The target is a JAB domain-containing protein from Streptomyces.

Target sequence: MTPQPVTAVLLTAQAARVITTELRTADHTIETGGILLGHHIRDTVTVRHAGTPGPAAVRTPTYFLRDLAHAQALADEAFTTDASVWIGEWHTHPTGPPAPSARDTATYRRLLGDAELGFHSIVALILAYRGGRWTESAWTCHGQCVTPVELTNSLVDKPL

Starting nanobody, numbered sequentially along the chain: QVQLQESGGGLVQAGGSLRLSCATSTHTFSRYPMAWFRQAPGKEREFVAVLNFSGSYADYANSVKNRFTISRDNAKNTVYLQMNSLKPEDTAVYYCAAIRAFGGPKDPSYYSNWGQGTQVTVSS

Modelled complex:
Amino acid sequence: MTPQPVTAVLLTAQAARVITTELRTADHTIETGGILLGHHIRDTVTVRHAGTPGPAAVRTPTYFLRDLAHAQALADEAFTTDASVWIGEWHTHPTGPPAPSARDTATYRRLLGDAELGFHSIVALILAYRGGRWTESAWTCHGQCVTPVELTNSLVDKPL
Amino acid sequence: QVQLQESGGGLVQAGGSLRLSCATSTHTFSRYPMAWFRQAPGKEREFVAVLNFSGSYADYANSVKNRFTISRDNAKNTVYLQMNSLKPEDTAVYYCAAIRAFGGPKDPSYYSNWGQGTQVTVSS
């Protein structure tokens, strides 16, 4: 069975909590992020776990590179918990727009082109810091296309 | 796609043992959970065992629990299936697979990349 193109991304409360904790505690002038783990069933990706950067991550105002050993350990734990697998990544743009940069797009295309990784698509969650608040956007990368996608349980769309 | 190559099958008497190997031509093998499946003539492929990336968590089909052990050597990019106390009903072609993000790890319908497999025949 082959997954369909992604039309929706669902963010669980547990995953959202990891991301919002990192946003609250990190220096908003440098990039931060992590991997996303979950399931792609039919046209929906459910994000069940979100990773943190890890101690060896590279974080600059315009670039984020995750700690690979840290990310792999998180993927192991997620698989053991609920069979979640690596489905994408999240990161912040301290000064950039809430959209993948040219560098982000090149990275996603490289990951999709790596036959050993076997990605059908990659989910990206981009958070831009603008006017003292975070603006989020969700994207899918499939083939050569990077397109916006609906995000449910938005990080910044909290009820009163 | 990842190239998977199973080996170690053969003919063995009931009560005997075999060790199967699954090697990949690449080192990305070490970054994924790995599974064994089997298919007897005229039957559907069925789950046998699964092992996470680190090798710290394994799960087994009830029919093989306590008789089979899955393990891996990430330095050699190889996963193993130690099969003890073999029974005639264990006769099948055995396949390995790398786990992907397409539903449950125990359902063979979510896998599209299979090797040739290795035949295990258990005589009574």
């Amino acid at each position: 069975m082959t997954p369909q193109p992604v039309t929706a991304v669902l963010l669980t409360a547990q995953a959202a909590r990891v991301i919002t904790t990192e946003l609250r505690t990190a220096d908003h002038t440098i990039e931060t992020g992590g991997i996303l783990l979950g399931h792609h069933i039919r046209d929906t990706v459910t994000v069940r776990h979100a990773g943190t950067p890890g101690p060896a991550a590279v974080r600059t105002p315009t670039y984020f590179l995750r700690d690979l050993a840290h990310a792999q350990a998180l993927a192991d734990e997620a698989f053991t918990t609920d069979a979640s697998v690596w489905i994408g990544e999240w990161h912040t743009h301290p000064t950039g727009p809430p959209a993948p940069s040219a560098r982000d797009t090149a990275t996603y295309r490289r990951l999709l082109g790596d036959a050993e990784l076997g990605f059908h698509s990659i989910v990206a969650l981009i958070l831009a810091y603008r006017g003292g608040r975070w603006t989020e956007s969700a994207w899918t990368c499939h083939g050569q296309c990077v397109t916006p996608v609906e995000l449910t349980n938005s990080l910044v769309d909290k009820p009163l | 796609q990842v190239q998977l190559q199973e080996s170690g099958g053969g003919l063995v008497q009931a009560g005997g043992s075999l060790r199967l190997s699954c090697a990949t031509s690449t080192h990305t093998f070490s970054r994924y959970p790995m599974a064994w499946f089997r298919q007897a003539p005229g039957k559907e492929r069925e789950f046998v065992a699964v092992l996470n990336f680190s090798g710290s968590y394994a799960d087994y089909a009830n029919s093989v629990k306590n008789r089979f052990t899955i393990s891996r050597d990430n330095a050699k990019n190889t996963v193993y299936l130690q099969m003890n106390s073999l029974k005639p009903e264990d006769t099948a072609v055995y396949y390995c697979a790398a786990i992907r993000a397409f539903g449950g790890p125990k359902d063979p319908s979510y896998y599209s990349n299979w090797g040739q497999g290795t035949q295990v025949t258990v005589s009574s």

Every structure and binding effect described here was predicted by computation, not measured.

## Trial 1: positions 30, 32 and 54

The binder received Ser30→Ile and Tyr32→Ile in CDR1 and Ser54→Asn in CDR2. Ser30 had no stable contact, Tyr32 rested against target Leu117, and Ser54 hydrogen-bonded to target Asp76. The calculation favored the combination, which was carried forward.

Ile30 nestled among target Leu68, Ala71, Gln72 and Trp86, while Ile32 and Asn54 stayed against Leu117 and Asp76, respectively. Filling that largely nonpolar pocket probably helped, although no change was tested alone.

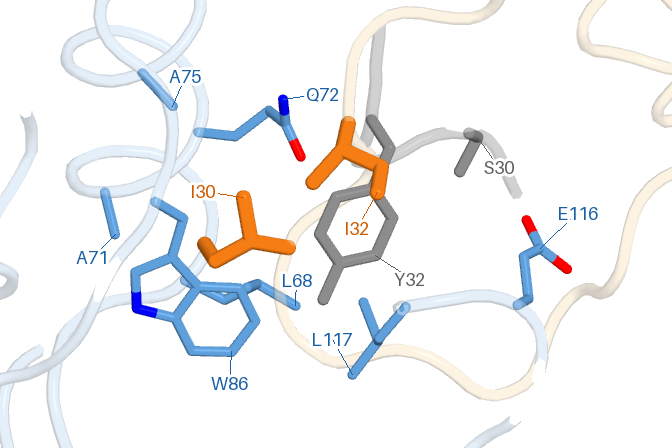
Ser30→Ile and Tyr32→Ile near target Leu68, Trp86 and Leu117, with the old binder laid onto the new pose, old side chains gray, new ones orange and target residues blue. The close-ups each come from a single predicted structure, whose polar contacts are dashed; the text goes by what most predictions agree on, which may be fewer bonds.

## Trial 2: positions 29 and 53

Phe29→Pro replaced a CDR1 ring lying against target Trp86 and Leu111. Phe53→Val replaced a CDR2 residue that met target Gln72 and hydrogen-bonded through its backbone to Asp76. The pair was expected to reduce affinity.

Pro29 kept its neighbors, but Val53 only grazed its own, and binder Tyr57 left target Thr80. Looser CDR2 packing may explain the result.

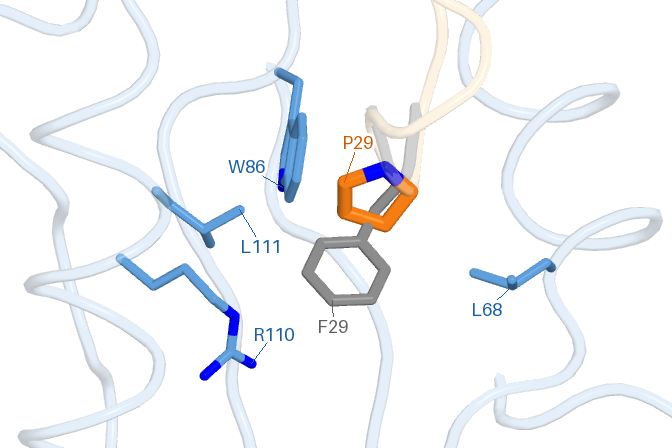
Phe29→Pro beside target Trp86 and Leu111.

## Trial 3: positions 28, 57 and 109

Thr28→Ile, Tyr57→Leu and Ser109→Gly altered CDR1, CDR2 and CDR3, respectively. Thr28 lacked a lasting partner, Tyr57 covered target Phe79 and Thr80, and Ser109 hydrogen-bonded to the backbone of target Met1. The calculation strongly disfavored this variant.

It could not be placed reliably on the target. Losing the aromatic ring or the serine hydroxyl might have contributed.

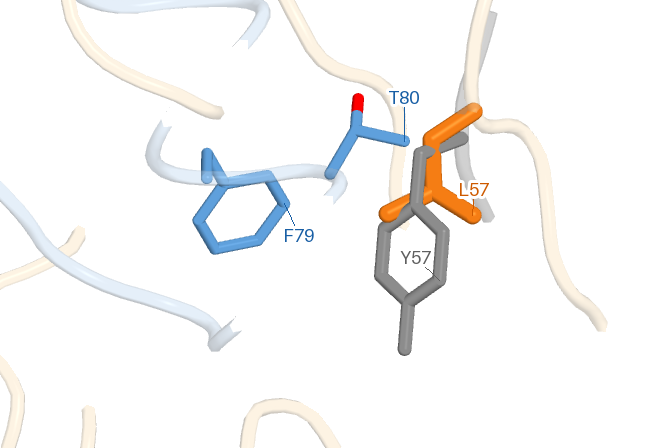
Tyr57→Leu beside target Phe79 and Thr80.

## Trial 4: positions 29 and 52

Phe29→Leu changed the residue against target Trp86 and Leu111, while Asn52→His changed a CDR2 residue hydrogen-bonded to target Thr80. Together they were expected to reduce affinity greatly.

No dependable binding geometry emerged. Leucine offers less surface than phenylalanine, and histidine is bulkier than asparagine, but either explanation remained conjecture.

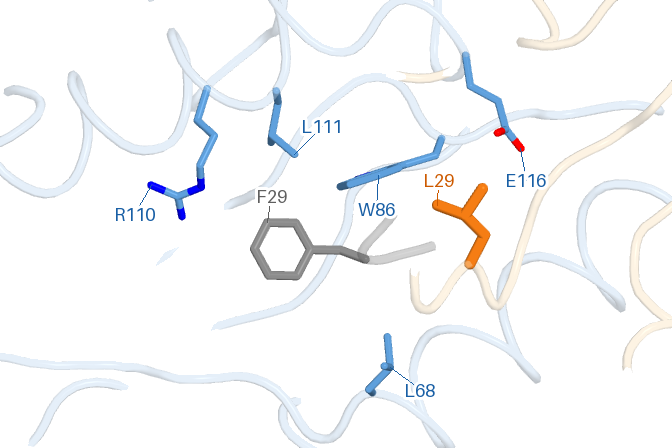
Phe29→Leu near target Trp86 and Leu111, with the variant laid onto the earlier pose.

## Trial 5: positions 53 and 109

Phe53→Leu removed the binder ring beside target Gln72 and Asp76, and Ser109→Asn altered the partner of target Met1. This pair was strongly disfavored by the calculation.

Asn109 preserved the hydrogen bond, whereas Leu53 only brushed the target helix. As with valine earlier, an aliphatic side chain seemed a poor substitute for the broad ring.

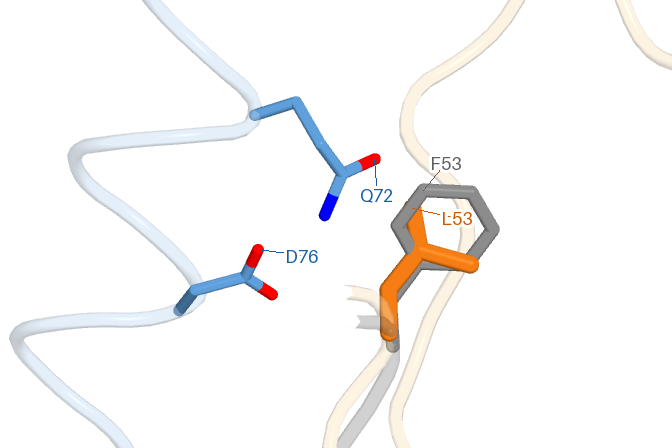
Phe53→Leu beside target Gln72 and Asp76.

## Trial 6: positions 30 and 100

Ile30→Trp enlarged the residue in the target's Leu68 and Trp86 pocket. Arg100→Ile replaced a CDR3 residue that lay along target Leu117, Gly118 and Phe119 and hydrogen-bonded to the Leu117 backbone. A large reduction in affinity was expected.

The modelled placement was too uncertain to assign contacts. Tryptophan may have overfilled the pocket, and isoleucine lacks arginine's reach and side-chain hydrogen-bond donors.

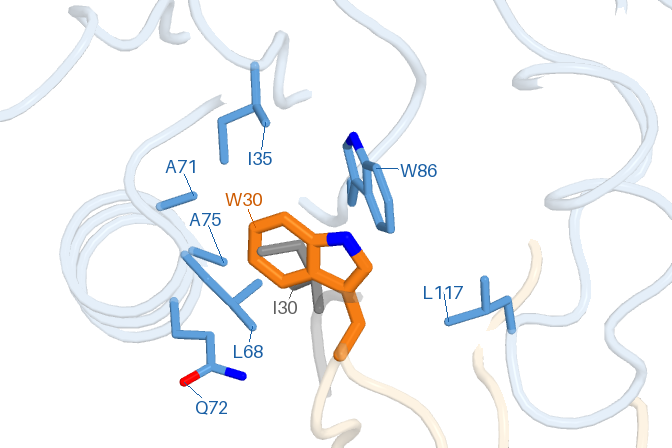
Ile30→Trp among target Leu68, Ala71, Gln72 and Trp86.

## Trial 7: positions 31 and 33

Arg31→Thr and Pro33→Ile both fell in CDR1, where the Arg31 backbone hydrogen-bonded to target Gln72 and Pro33 sat against target Phe79. The calculation disfavored them by a wide margin.

Without a trustworthy complex, the cause stayed open. Proline restricts the backbone, so its removal may have unsettled the loop.

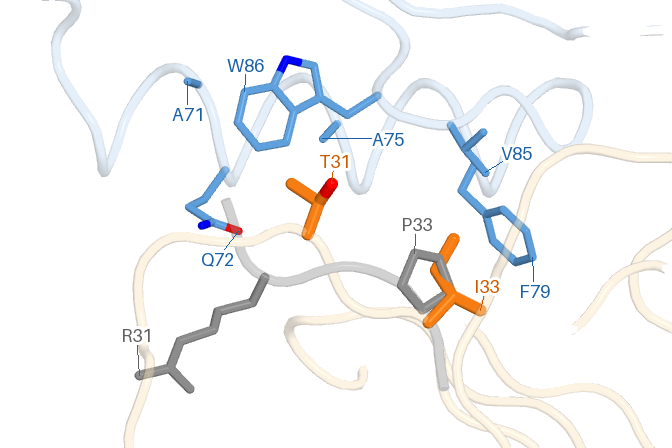
Arg31→Thr and Pro33→Ile near target Gln72 and Phe79.

## Trial 8: positions 54 and 113

Asn54→Ile and Asn113→Ile made polar binder positions hydrophobic. Asn54 had leaned on target Asp76, while Asn113 in CDR3 had skimmed target Ala115 and Gly118. The changes were expected to reduce affinity sharply.

The variant had no reliable placement. Isoleucine plausibly suited neither a charged carboxylate nor exposed target backbone.

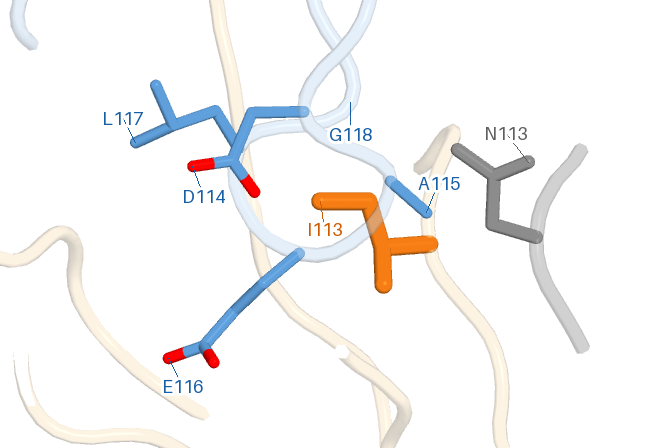
Asn113→Ile near target Ala115 and Gly118, with the variant laid onto the earlier pose.

## Trial 9: positions 102 and 109

In CDR3, Phe102→Ile replaced a ring in faint contact with target His39, His40, Ile41 and Ala83, and Ser109→Leu replaced the hydroxyl bonded to target Met1. The calculation disfavored the pair.

Ile102 reached target Pro3, but Leu109 found no lasting partner. The new packing may not have repaid the lost hydrogen bond.

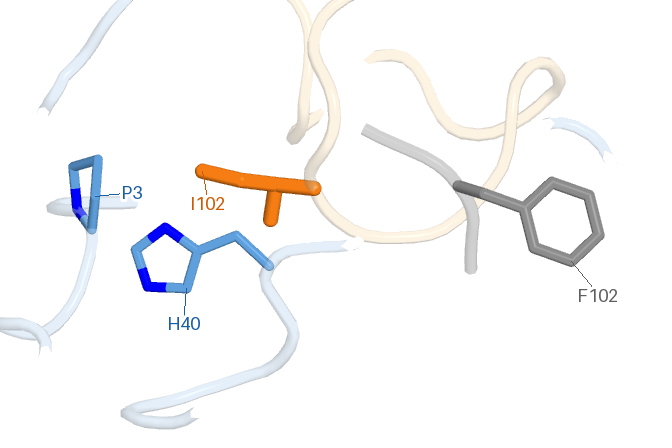
Phe102→Ile near target Pro3 and His40, with the old binder laid onto the new pose.

## Trial 10: positions 102 and 110

Phe102→Gly and Tyr110→Gly removed CDR3 rings that lightly touched the target, the first around His40 and Ala83, the second at Met1. This was expected to enhance affinity, and the variant became the best design so far.

Gly102 formed a backbone-to-backbone hydrogen bond with target His40, while Gly110 had no stable contact. Less bulk and more flexibility probably let the loop approach the target strand.

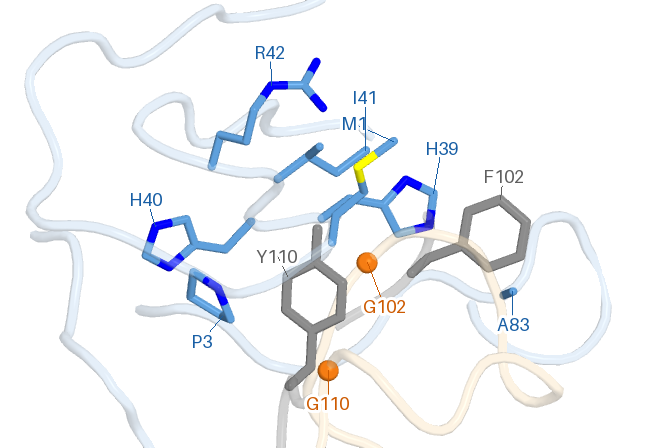
Phe102→Gly and Tyr110→Gly near target Met1, His40 and Ala83.

## Trial 11: positions 29 and 99

Phe29→Tyr added a hydroxyl to the ring against target Trp86, Arg110, Leu111 and Leu117. Ile99→Pro altered the CDR3 residue on target Phe79 and Val85. Favored by the calculation, both changes joined the best design so far.

Tyr29 exchanged Arg110 for target Asp114, and Pro99 kept isoleucine's partners. The backbones of binder Ala101 and Gly103 gained hydrogen bonds to those of target His40 and Ala83. Proline may have set the loop's shape, and tyrosine may have suited the patch's polar rim, but their contributions were not separated.

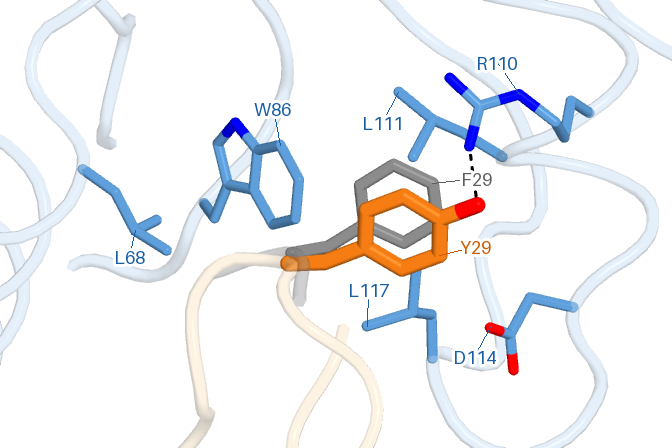
Phe29→Tyr among target Trp86, Leu111, Asp114 and Leu117.

## Trial 12: positions 29 and 100

Tyr29→Ser shortened the residue spanning target Trp86, Leu111, Asp114 and Leu117. Arg100→Phe replaced one now hydrogen-bonded to the target Trp86 backbone and resting on Gly118 and Phe119. The calculation strongly disfavored the result.

Ser29 retained only Trp86, and Phe100 met target Pro3 instead. Binder Pro99 and Gly103 also lost their contacts, suggesting a wider CDR3 shift, even though Pro105 gained target Phe79.

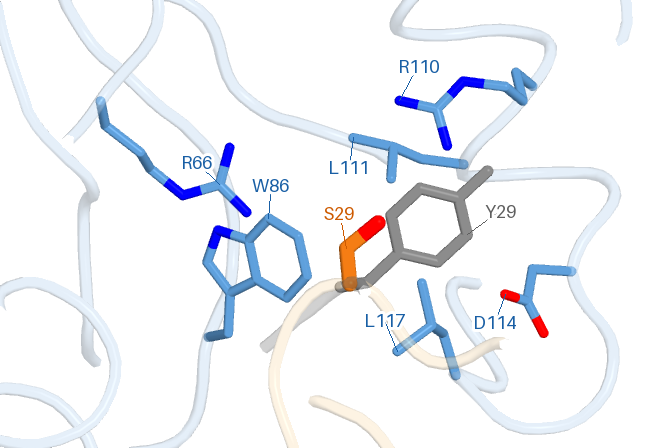
Tyr29→Ser near target Trp86, Leu111 and Leu117.

## Trial 13: positions 27 and 107

His27→Ile changed a CDR1 residue lying on target Leu117, and Asp107→Leu changed a CDR3 residue just reaching target Met1. They were expected to reduce affinity substantially.

Ile27 merely grazed target Glu116, and Leu107 had no persistent contact. Binder Arg100 and Ala101 lost their hydrogen bonds, so the cost probably extended beyond the changed sites.

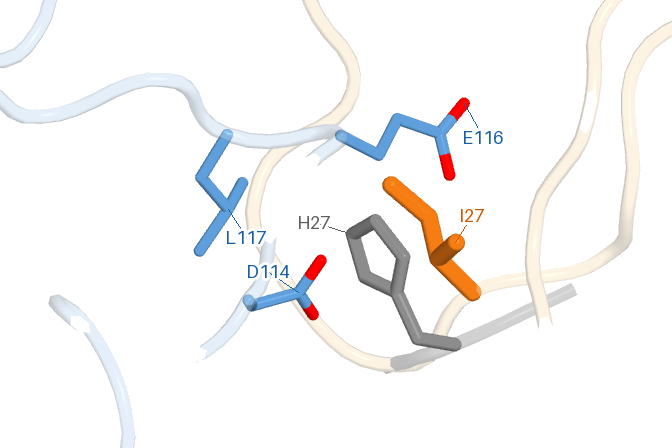
His27→Ile near target Glu116 and Leu117.

## Trial 14: positions 30 and 53

Ile30→Tyr put a ring at the position facing the target's Leu68 and Trp86 pocket, while Phe53→His made the ring beside target Gln72 and Asp76 smaller and more polar. The pair was heavily disfavored by the calculation.

No credible arrangement was found. As with tryptophan, crowding at position 30 was plausible, though losing Phe53 could also account for it.

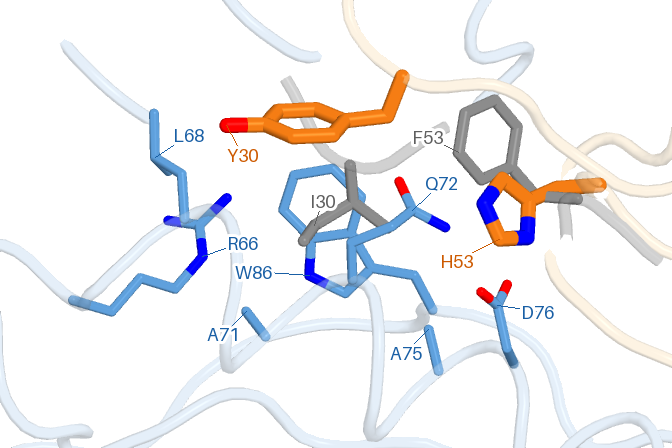
Ile30→Tyr and Phe53→His near target Leu68, Gln72, Asp76 and Trp86.

## Trial 15: positions 28 and 102

Thr28→Tyr and Gly102→Ile enlarged binder residues with only glancing contacts, Thr28 with target Leu68 and Gly102 with target Gly38, His39, Ala83 and Val85. Affinity was expected to fall steeply.

Tyr28 remained peripheral. Ile102 met target Pro3 and His40, but hydrogen bonds from binder Gly103 to target Ala83 and binder Asn113 to target Glu116 disappeared. The branched side chain likely displaced the loop.

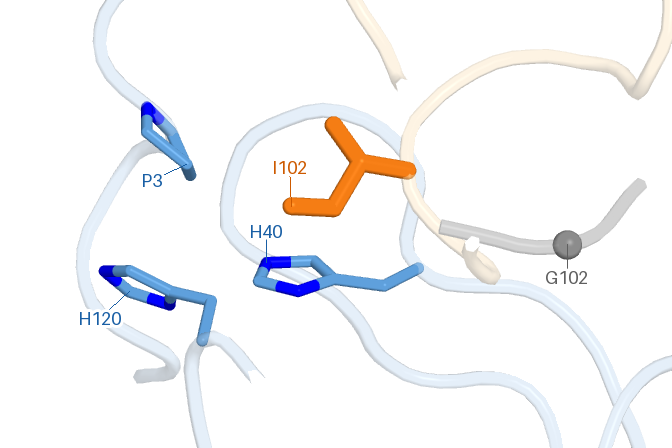
Gly102→Ile near target Pro3, His40 and His120, with the old binder laid onto the new pose.

## Trial 16: positions 29 and 103

Tyr29→Asn removed the ring covering target Trp86, Leu111, Asp114 and Leu117, and Gly103→Tyr added one where the binder backbone bonded to target Ala83. The calculation disfavored this combination.

Asn29 kept Trp86 and hydrogen-bonded to target Arg66, while Tyr103 lay against target Ile41. These contacts apparently did not offset losing the leucine packing and the Ala83 bond.

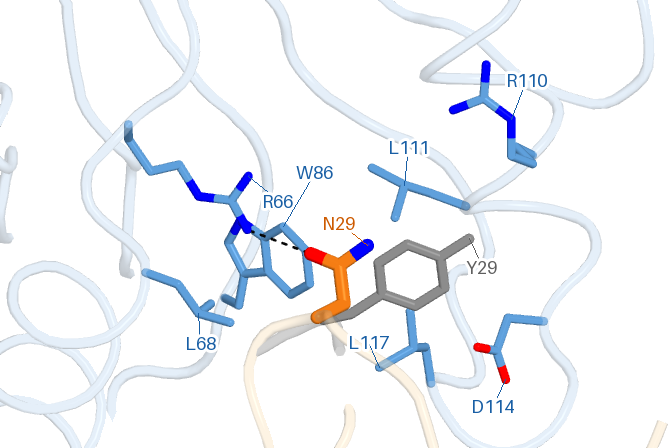
Tyr29→Asn near target Arg66, Trp86 and Leu111.

## Trial 17: positions 29, 102 and 103

Tyr29→Phe took the hydroxyl off the ring touching target Asp114. Gly102→Ile and Gly103→Glu added side chains where CDR3 skimmed target His39 and bonded to Ala83. The set was expected to reduce affinity.

Phe29 traded Asp114 for target Arg110, Ile102 made only faint contacts, and Glu103 held none steadily. Binder Ile30 gained target Ile35, but binder Pro99 left target Phe79. Losing the glycines probably loosened the fit of CDR3.

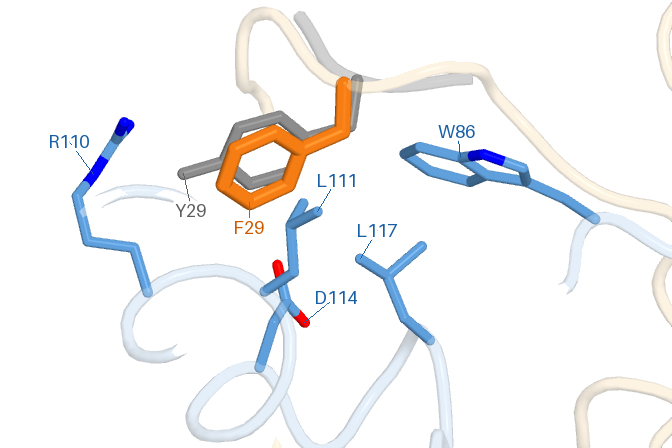
Tyr29→Phe among target Trp86, Arg110, Leu111 and Asp114.

## What the predictions favor

The best design overall came from trial 11 and carried Phe29→Tyr, Ser30→Ile, Tyr32→Ile, Ser54→Asn, Ile99→Pro, Phe102→Gly and Tyr110→Gly. The calculation strongly favored it over the start and modelled its interface confidently.

Final sequence: QVQLQESGGGLVQAGGSLRLSCATSTHTYIRIPMAWFRQAPGKEREFVAVLNFNGSYADYANSVKNRFTISRDNAKNTVYLQMNSLKPEDTAVYYCAAPRAGGGPKDPSGYSNWGQGTQVTVSS

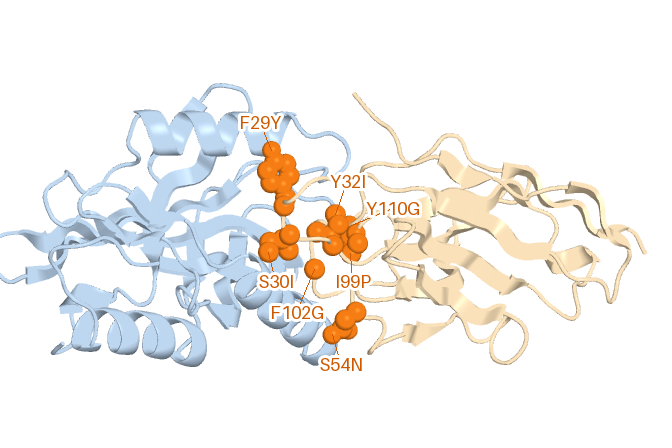
The final complex, with the target pale blue, the binder pale orange and side chains that differ from the start as orange spheres.

In CDR1, the predictions favored covering the target's nonpolar surface around Trp86 and Leu117, with an aromatic ring at binder position 29, isoleucines at 30 and 32, and His27 retained. Along the target helix from Gln72 to Thr80, they favored the rings of binder Pro33, Phe53 and Tyr57, alongside hydrogen-bonding asparagines at 52 and 54.

In CDR3, they favored a close approach to the target's backbone: proline at 99, glycines at 102 and 103, and polar side chains such as Arg100, Ser109 and Asn113 to bond with it.

They weighed against large rings at 30, nonaromatic residues at 29 or 53, bulk at 102 or 103, and hydrophobic replacements for hydrogen-bonding residues. Because every trial combined changes, each of these single-position preferences remains an inference.